# A nanobody against a Microbacteriaceae mRNA interferase

The target was an mRNA interferase from Microbacteriaceae, one of a class of bacterial toxins that cleave RNA. The site centred on an exposed strand, flanked by the target's N-terminus and several helices. All structures and outcomes below come from a prediction model rather than experiment, and real binding may differ.

Target sequence: MRRGDVVAVRPDPAEPGEASKTRPCLVVSNDGANEAATTMGRGTITIVPVTTNVANARGEFQVLVSDGEALEAMGLTSTSKVQAEQVRTVSVERLAGIRGAAPGWVMQQVDHALRFHLSL

Starting nanobody (VHH): DVQLVESGGGLVQPGGSLRLSCAASGDIFNISFNGWYRQAPGKQRELVATILAGGMRLYADSVKGRFTISRDNAKNTVYLQMNSLRPEDTAVYYCNAVWRGSSYRSRVYWGQGTLVTVSS

The predicted pose of the binder on its target:
């Protein structure tokens, strides 16, 4: 699992009726941390959520993805936004699979949004 | 370019077993296998099992304890061992992988699918 992978993440807390429901999230933690967590089967990675609720997209905090090739590469079916301001850690136990990977130009925009959000 | 070829599908009785294979060819040095998906008639494609680069294995709740994903790096092949098969496991099974090229290019490759039918 690498930085820029799009992963399916279970809700927290998981509801019995929603145990199989997942949301796409973009991995933004470094590859060394990702490898350590996934090798041990324990620990956390850092993600930003992806949503199809694209209303009120906040351009400095969020990345809109509408390009068909990018959506396909990311395993997304419709126009989506990457919510960099909602960056968080998740337990690797919540991972339900890899859906795809973001292209480099998407990651460059996500990097910018993260720096903006975190004042880096 | 990458090609993924699934094999091992067929007709099996409830309670039976099958082993699916997904072999990669082409530009295999830049790929990471994600895992296995399935699509039943009239349903959306769903994740079945994934294997992360660190070796962590993840399963849909509906197949936990019955299915096992494994990887043979020497053969560039992932496997899905399916035990205690049920009629609801009837689907076309797909594998996928992420290819990552130079200059931040990425692409998801899918196999053609292999049909699994579980019926008496």
């Amino acid at each position: 699992m690498r930085r820029g992978d799009v992963v399916a993440v279970r809700p927290d807390p998981a509801e019995p009726g929603e145990a199989s429901k997942t949301r796409p999230c973009l991995v933004v933690s470094n590859d060394g941390a990702n490898e350590a967590a996934t090798t041990m089967g324990r620990g956390t990675i850092t993600i930003v959520p992806v949503t199809t609720n694209v209303a009120n997209a906040r351009g400095e905090f969020q990345v809109l993805v509408s390009d068909g090739e990018a959506l396909e590469a990311m395993g997304l079916t419709s126009t989506s936004k990457v919510q960099a301001e909602q960056v968080r850690t998740v337990s690797v136990e919540r991972l339900a699979g890899i859906r795809g990977a973001a292209p480099g130009w998407v990651m460059q925009q996500v990097d910018h949004a993260l720096r903006f959000h975190l004042s880096l | 370019d990458v090609q993924l070829v699934e094999s091992g599908g067929g007709l099996v009785q409830p309670g039976g077993s099958l082993r699916l294979s997904c072999a990669a060819s082409g530009d295999i040095f830049n790929i990471s296998f994600n895992g296995w998906y399935r699509q039943a008639p009239g349903k959306q494609r769903e994740l079945v099992a994934t294997i992360l680069a660190g070796g962590m294995r993840l399963y849909a709740d509906s197949v936990k304890g019955r299915f096992t994903i494994s990887r043979d790096n020497a053969k560039n092949t992932v496997y899905l061992q399916m035990n205690s098969l049920r009629p609801e496991d009837t689907a076309v099974y797909y594998c996928n992988a992420v290819w990552r090229g130079s200059s931040y290019r990425s692409r998801v490759y899918w196999g053609q699918g292999t049909l699994v039918t579980v019926s008496s």

Residues are numbered sequentially along each chain, not by an antibody scheme.

The starting binder lay along the target strand, with N34 and L52 against target I98, T50 against G97, and L47 and L58 against A96. Its M56 reached target T38, G41 and V92, while its D61 and R100 formed salt bridges with target R10 and D5, respectively. Each mutant was made from, and compared with, the best design up to that point, called the working design.

## CDR3 and CDR2 on either side of the strand

V108->R, in CDR3, left predicted affinity about where it was. The valine had rested against target A73. Arginine kept that contact, extended to target G75 and G100, and hydrogen-bonded to the backbone of R99. The cost of confining a flexible, charged side chain may have cancelled these gains, and the valine stayed.

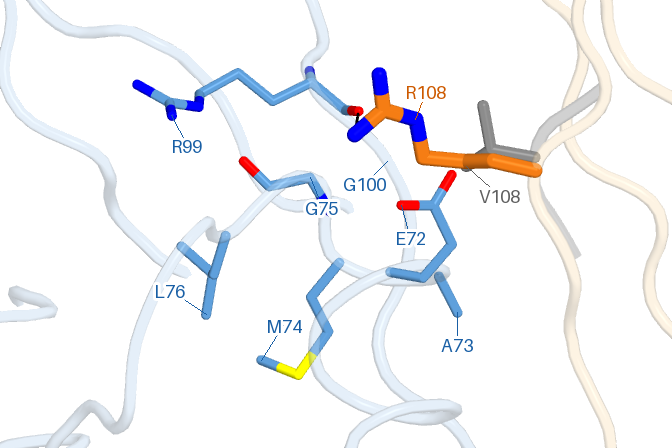
V108->R near target A73, G75, R99 and G100, with the old side chain gray, the new one orange and target residues blue. Each close-up shows one of several predicted models, with close polar atoms joined by dashes; the text counts only contacts that most of the models share.

With N34->F in CDR1, G54->R and M56->P in CDR2, and R100->N in CDR3, computed binding went down. The model could not place this mutant reliably. Asparagine could not reproduce the salt bridge from binder R100 to target D5, and proline may have strained CDR2 beside target T38, but no single cause could be isolated.

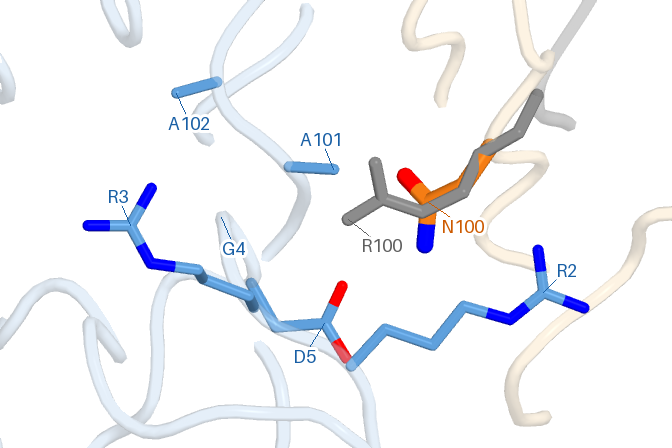
R100->N near target R2, D5 and A101, with the mutant laid onto the earlier pose.

The combination of A53->N, G54->N and M56->L in CDR2 with S103->Y in CDR3 raised predicted affinity sharply. Where glycine had only grazed the target helix, N54 hydrogen-bonded to T38. L56 kept the methionine's contact with target T38 but gave up G41 and V92. N53 found no lasting partner, and Y103 just brushed target G104.

The binder also settled differently. Its F33 came against target I98 and G100 and its T50 hydrogen-bonded to the I98 backbone, while its N34 and L47 left target I98 and A96. The new seating plausibly explained the gain, though no one substitution could be credited. All four entered the working design.

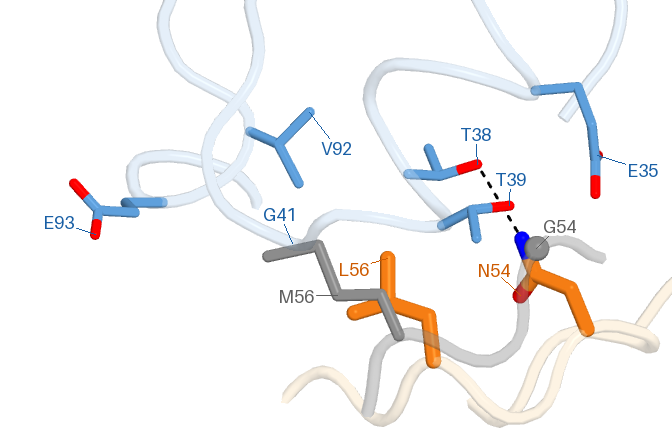
M56->L and G54->N near target E35, T38, T39, G41 and V92.

## The cover over target I98

A mutant carrying F33->W, L56->M, L58->F and R100->Y underperformed badly in silico, and no dependable complex emerged. Tryptophan needed more room than the phenylalanine lying over target I98 and G100, and tyrosine lacked the charge to pair with target D5. Either could have mattered, as could the two CDR2 changes.

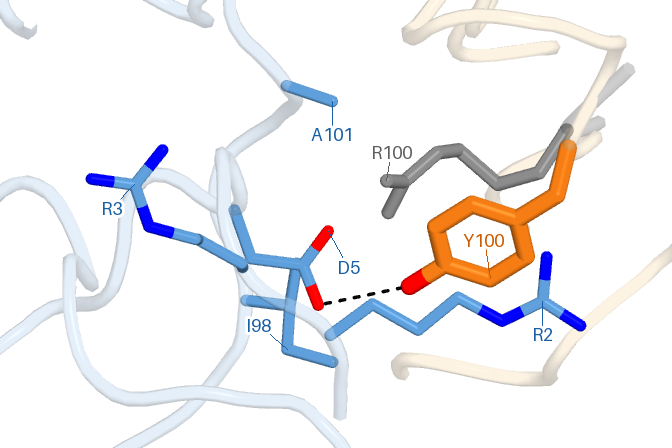
R100->Y near target R2, R3, D5 and A101.

F33->D, L52->I, L56->V and S106->N together sent computed binding steeply down, again without a trustworthy docking. Aspartate put a charge where a ring had covered hydrophobic target I98, a likely liability. However, the mutant also altered the leucines against target M1, I98 and T38, and the serine bonded to the A101 backbone, so the blame remained shared.

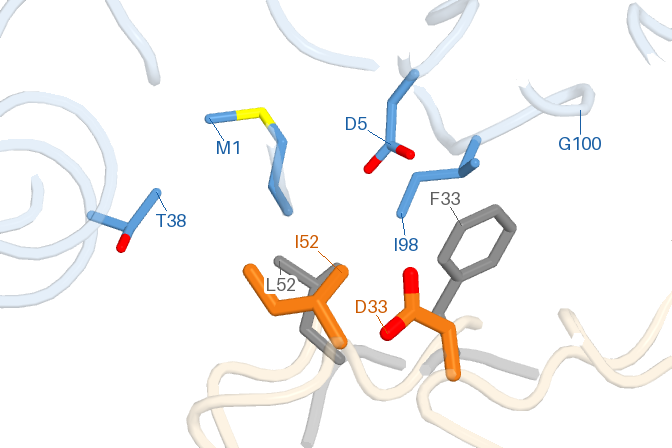
F33->D and L52->I near target M1, T38, I98 and G100.

## Hydrophobic contacts along the strand

Predicted affinity was essentially unchanged by L58->F alone. The CDR2 leucine had lain against target L95 and G97, and the ring added A96. Small gains appeared elsewhere, including a backbone hydrogen bond between binder Y104 and target G104, but binder N54 lost its bond to target T38. The position evidently had room for a larger hydrophobe, without net benefit, and leucine was retained.

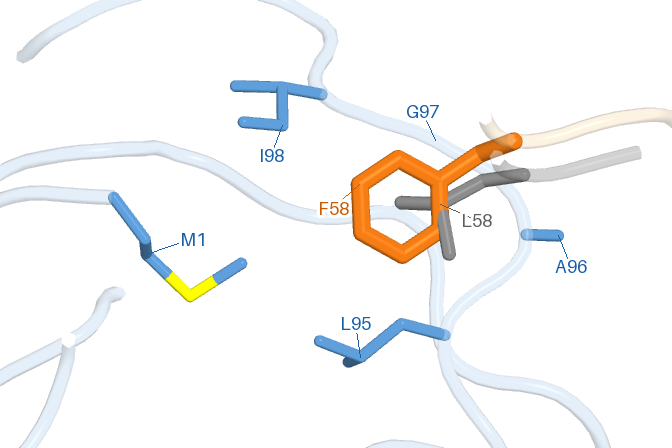
L58->F beside target L95, A96 and G97.

V98->L, in CDR3, increased predicted affinity. Valine had scarcely reached target G100, whereas leucine sat against both G100 and A101. Such small residues leave the strand's surface open, and the longer side chain probably filled a gap above them. L98 joined the working design.

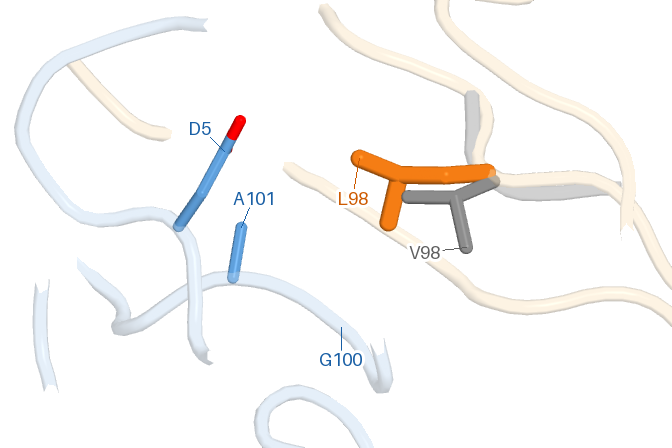
V98->L near target D5, G100 and A101.

Computed binding went up with V108->L. In this pose the valine had only skimmed target E72, A73, R99 and G100, and leucine made firm contact with A73 and G100. Binder Y104 also gained a hydrogen bond and side-chain contact with target R3. A little more nonpolar reach seemed to suit this shallow patch, and L108 was carried forward.

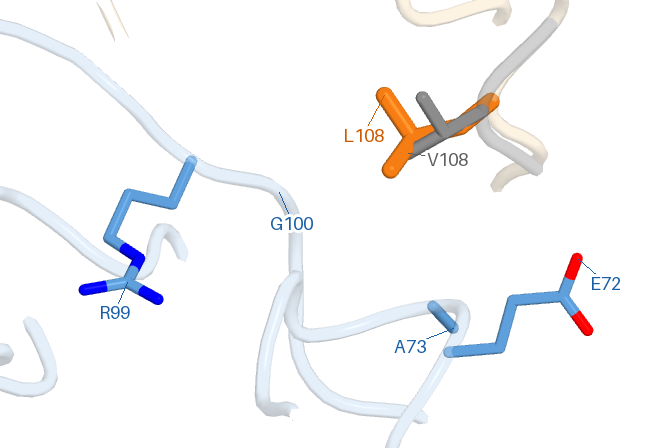
V108->L among target E72, A73, R99 and G100.

L108->Y, at the same position, lowered predicted affinity. Tyrosine lay against target R99 and G100 and hydrogen-bonded to both backbones, but it left A73. Binder F33 and L98 also lost target G100, and binder T50 lost G97. The bulky ring may have pried its neighbours off the strand. As with arginine here, new hydrogen bonds brought no advantage, and leucine stayed.

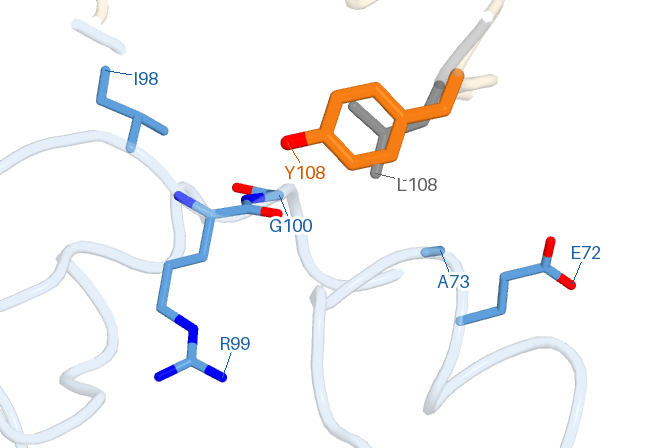
L108->Y near target A73, R99 and G100.

The set F33->V, L52->V, L58->I and L108->M underperformed in silico. V33 held target I98 but not G100, V52 retained only glancing contact with M1 and I98, and M108 sat loosely by A73 and G100. Binder I58 added target A96, and binder R100 gained contacts with target R3 and A101. Thinner coverage of the strand probably outweighed those additions, although the substitutions could not be separated.

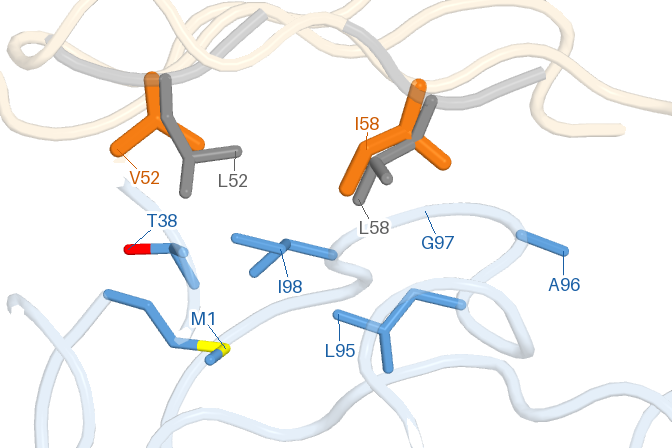
L58->I and L52->V near target M1, T38 and L95 to I98.

## The target's N-terminus and the helix at T38

Predicted affinity fell heavily when L52->F, R100->W, Y104->W and S106->K were combined, and the model found no convincing placement. The changes removed the arginine paired with target D5 and the tyrosine hydrogen-bonded to target R3. They also put three larger aromatics into the interface and a lysine into a loop facing the target's basic N-terminus. Crowding and charge were both plausible causes.

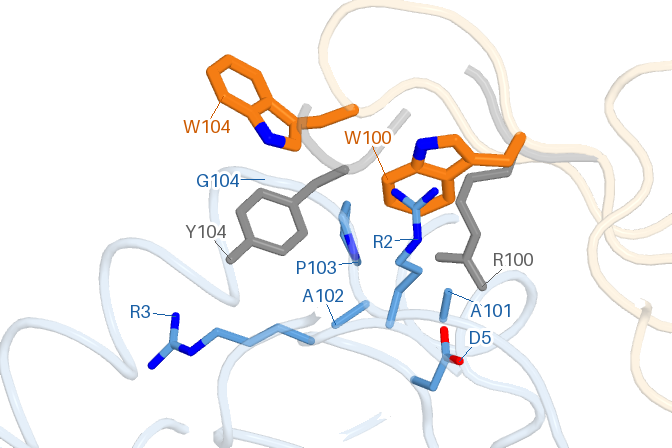
R100->W and Y104->W near target R2, R3, D5 and G104, with the mutant laid onto the earlier pose.

N54->Y made no real difference to computed binding. The asparagine had been hydrogen-bonding to target E35 and T38. Tyrosine kept a bond to T38, leaned on E35 and added a bond to the M1 backbone. Meanwhile binder T50, L52 and Y104 lost contact with target G97, T38 and R3, respectively. The exchange looked even, and N54 remained.

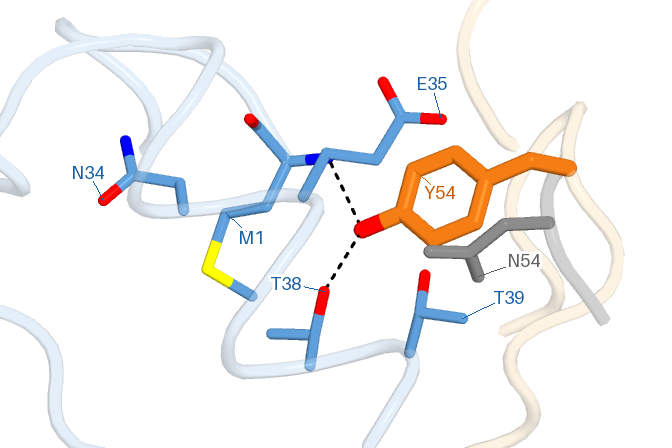
N54->Y near target M1, E35, T38 and T39.

With L56->T, predicted affinity decreased. Threonine replaced the leucine's nonpolar contact with target T38 by a hydrogen bond to that residue's backbone. Binder N54 gained contacts with target E35 and T39, while binder Y104 lost its packing against target R3. A polar bond, which must compete with water, was apparently a poor trade for hydrophobic cover, so L56 stayed.

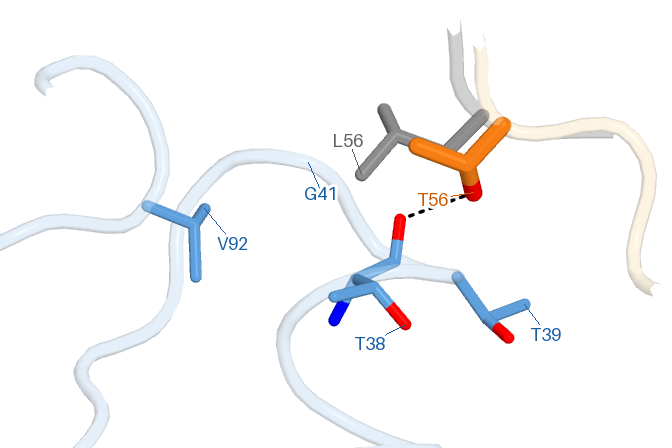
L56->T near target T38, T39, G41 and V92.

## The seating of CDR2

L58->V brought a large drop in computed binding. Valine met target E93 instead of L95 and G97, and the whole binder moved. Its F33 came off target I98 and G100 and its L47 off G97, while its N34 and Y37 hydrogen-bonded to the strand's backbone. Leucine, phenylalanine and isoleucine had all reached target L95 and G97, so valine was probably too short to hold this seating.

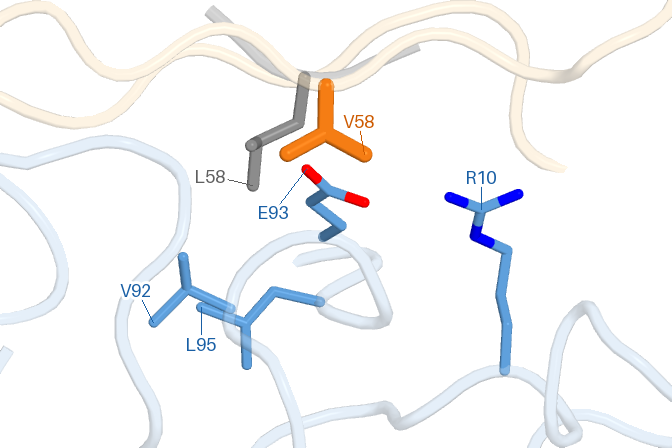
L58->V near target V92, E93 and L95, with the old binder laid onto the new pose.

Restoring starting residues through N54->G, L56->M, L98->V and Y103->S made predicted affinity fall markedly. G54 lost the hydrogen bonds to target E35 and T38, and V98 no longer reached A101. M56 regained target G41 and V92 and formed a backbone bond with T38. The binder slid toward its original arrangement, with its N34 and Y37 back at target I98 and its F33 off the strand. This suggested that the group jointly supported the newer seating, and all four were left as they had been.

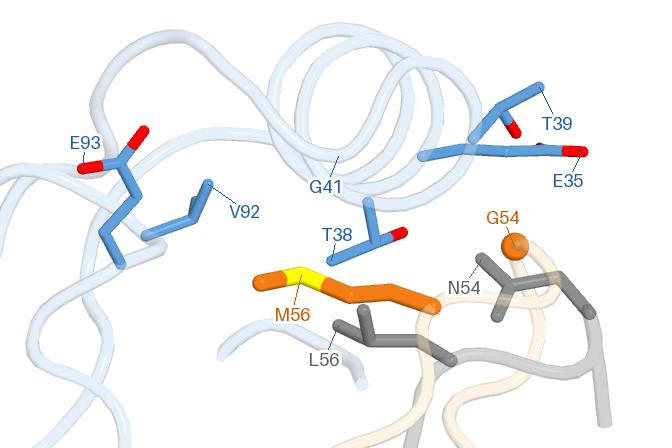
L56->M and N54->G near target E35, T38, T39, G41 and V92.

On its own, L52->V performed about as well in silico as the working design. Leucine had touched target M1, T38 and I98, whereas valine only brushed M1 and I98. Binder N54 and Y104 also lost hydrogen bonds to target T38 and R3. The contacts did not explain why this cost so little. Leucine was kept.

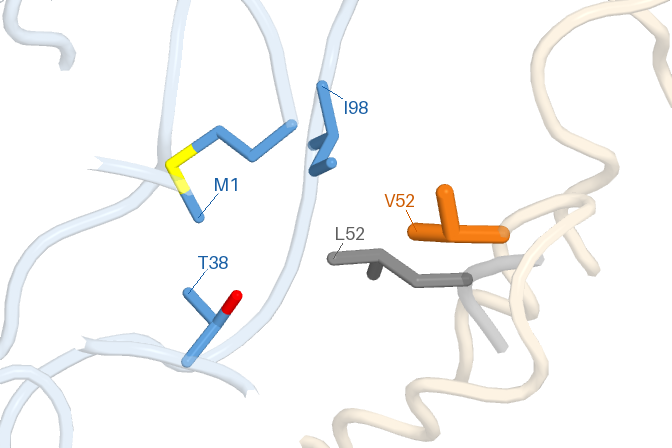
L52->V near target M1, T38 and I98.

Computed binding held steady with Y59->I. Both residues hydrogen-bonded to target R10 through the binder's backbone, which presumably made the side chain unimportant. The working design kept its tyrosine.

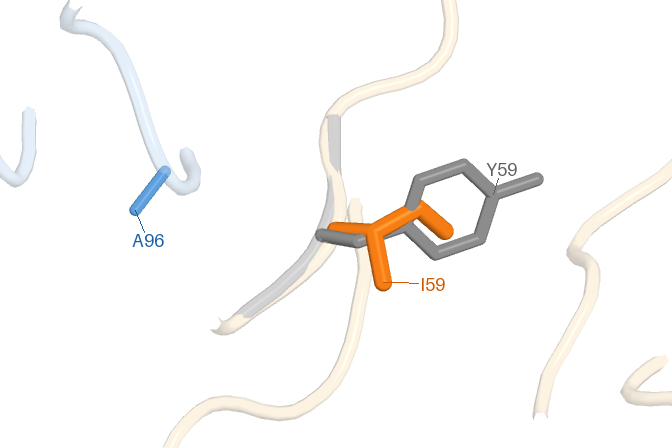
Y59->I shown with target A96.

## The flanks at T38, R3 and D5

L52->S, N54->T, L56->A and Y104->L together caused a severe decrease in predicted affinity, leaving the binder's position uncertain. The three CDR2 side chains around target T38 all changed, two of them shrinking considerably. In CDR3, leucine could not supply the tyrosine's side-chain hydrogen bonding near target R3. Weakening both flanks at once may have been too much.

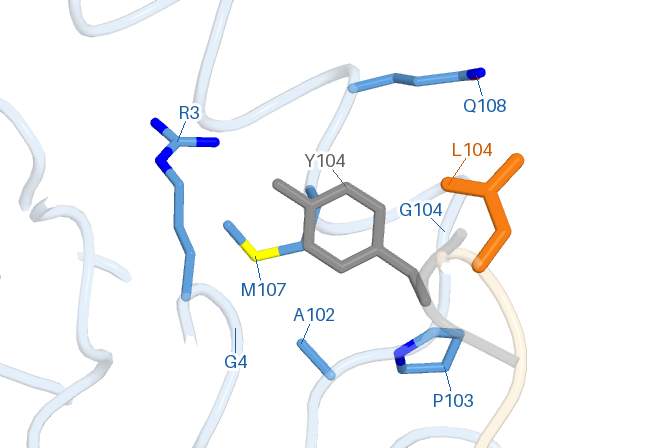
Y104->L near target R3, G104 and M107.

The single substitution R100->E underperformed by a wide margin in silico, and the model could not settle on a complex. Arginine had formed a salt bridge with target D5 while lying against R2, despite their like charge. Glutamate might have suited R2, but it would have repelled D5, and the result suggested that D5 was the partner that mattered. Every combination that replaced binder R100 had also lost a reliable pose.

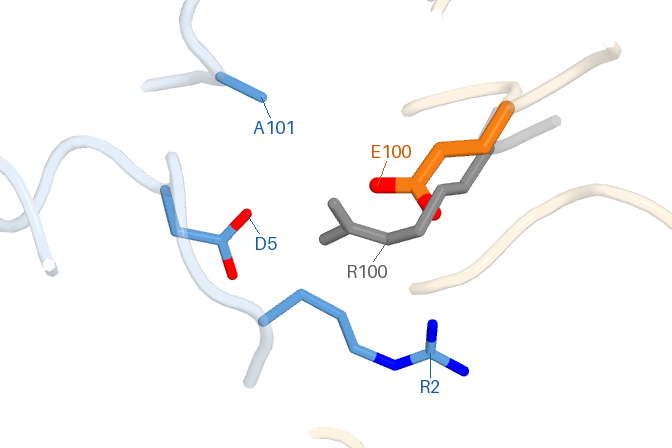
R100->E near target R2, D5 and A101, with the mutant laid onto the earlier pose.

## The whole interface

The best design overall carried A53->N, G54->N, M56->L, V98->L, S103->Y and V108->L. Its predicted affinity was far above that of the start, and its interface was modelled with confidence.

Its sequence was: DVQLVESGGGLVQPGGSLRLSCAASGDIFNISFNGWYRQAPGKQRELVATILNNGLRLYADSVKGRFTISRDNAKNTVYLQMNSLRPEDTAVYYCNALWRGSYYRSRLYWGQGTLVTVSS

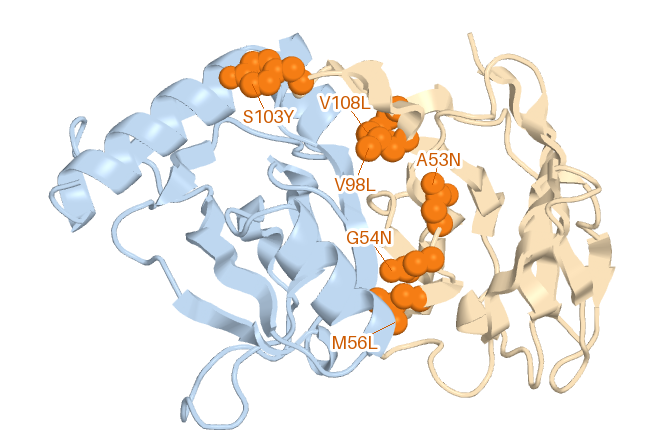
The whole final complex, with the target pale blue, the binder pale orange and side chains that differ from the start as orange spheres.

The predictions favored close hydrophobic cover of the target from L95 to A101. Binder position 58 needed a nonpolar side chain long enough to reach target L95 and G97, with leucine and phenylalanine about equal. Leucines at binder positions 98 and 108 suited the small target residues G100, A101 and A73. Binder F33 covered target I98 and G100, although it was never varied alone, and binder T50 bonded to the strand's backbone.

On the flanks, the model favored arginine at binder position 100 facing target D5, leucine at 56 against target T38, and a hydrogen-bonding residue at 54, whether asparagine or tyrosine. Binder Y104 and D61 engaged target R3 and R10, though neither was tested singly. Binder positions 52 and 59 each tolerated a smaller hydrophobe.

The changes to avoid, by these predictions, were an acid at binder position 100, a side chain as short as valine at 58, and trading the leucines at 56 or 108 for hydrogen-bonding residues that fitted less well.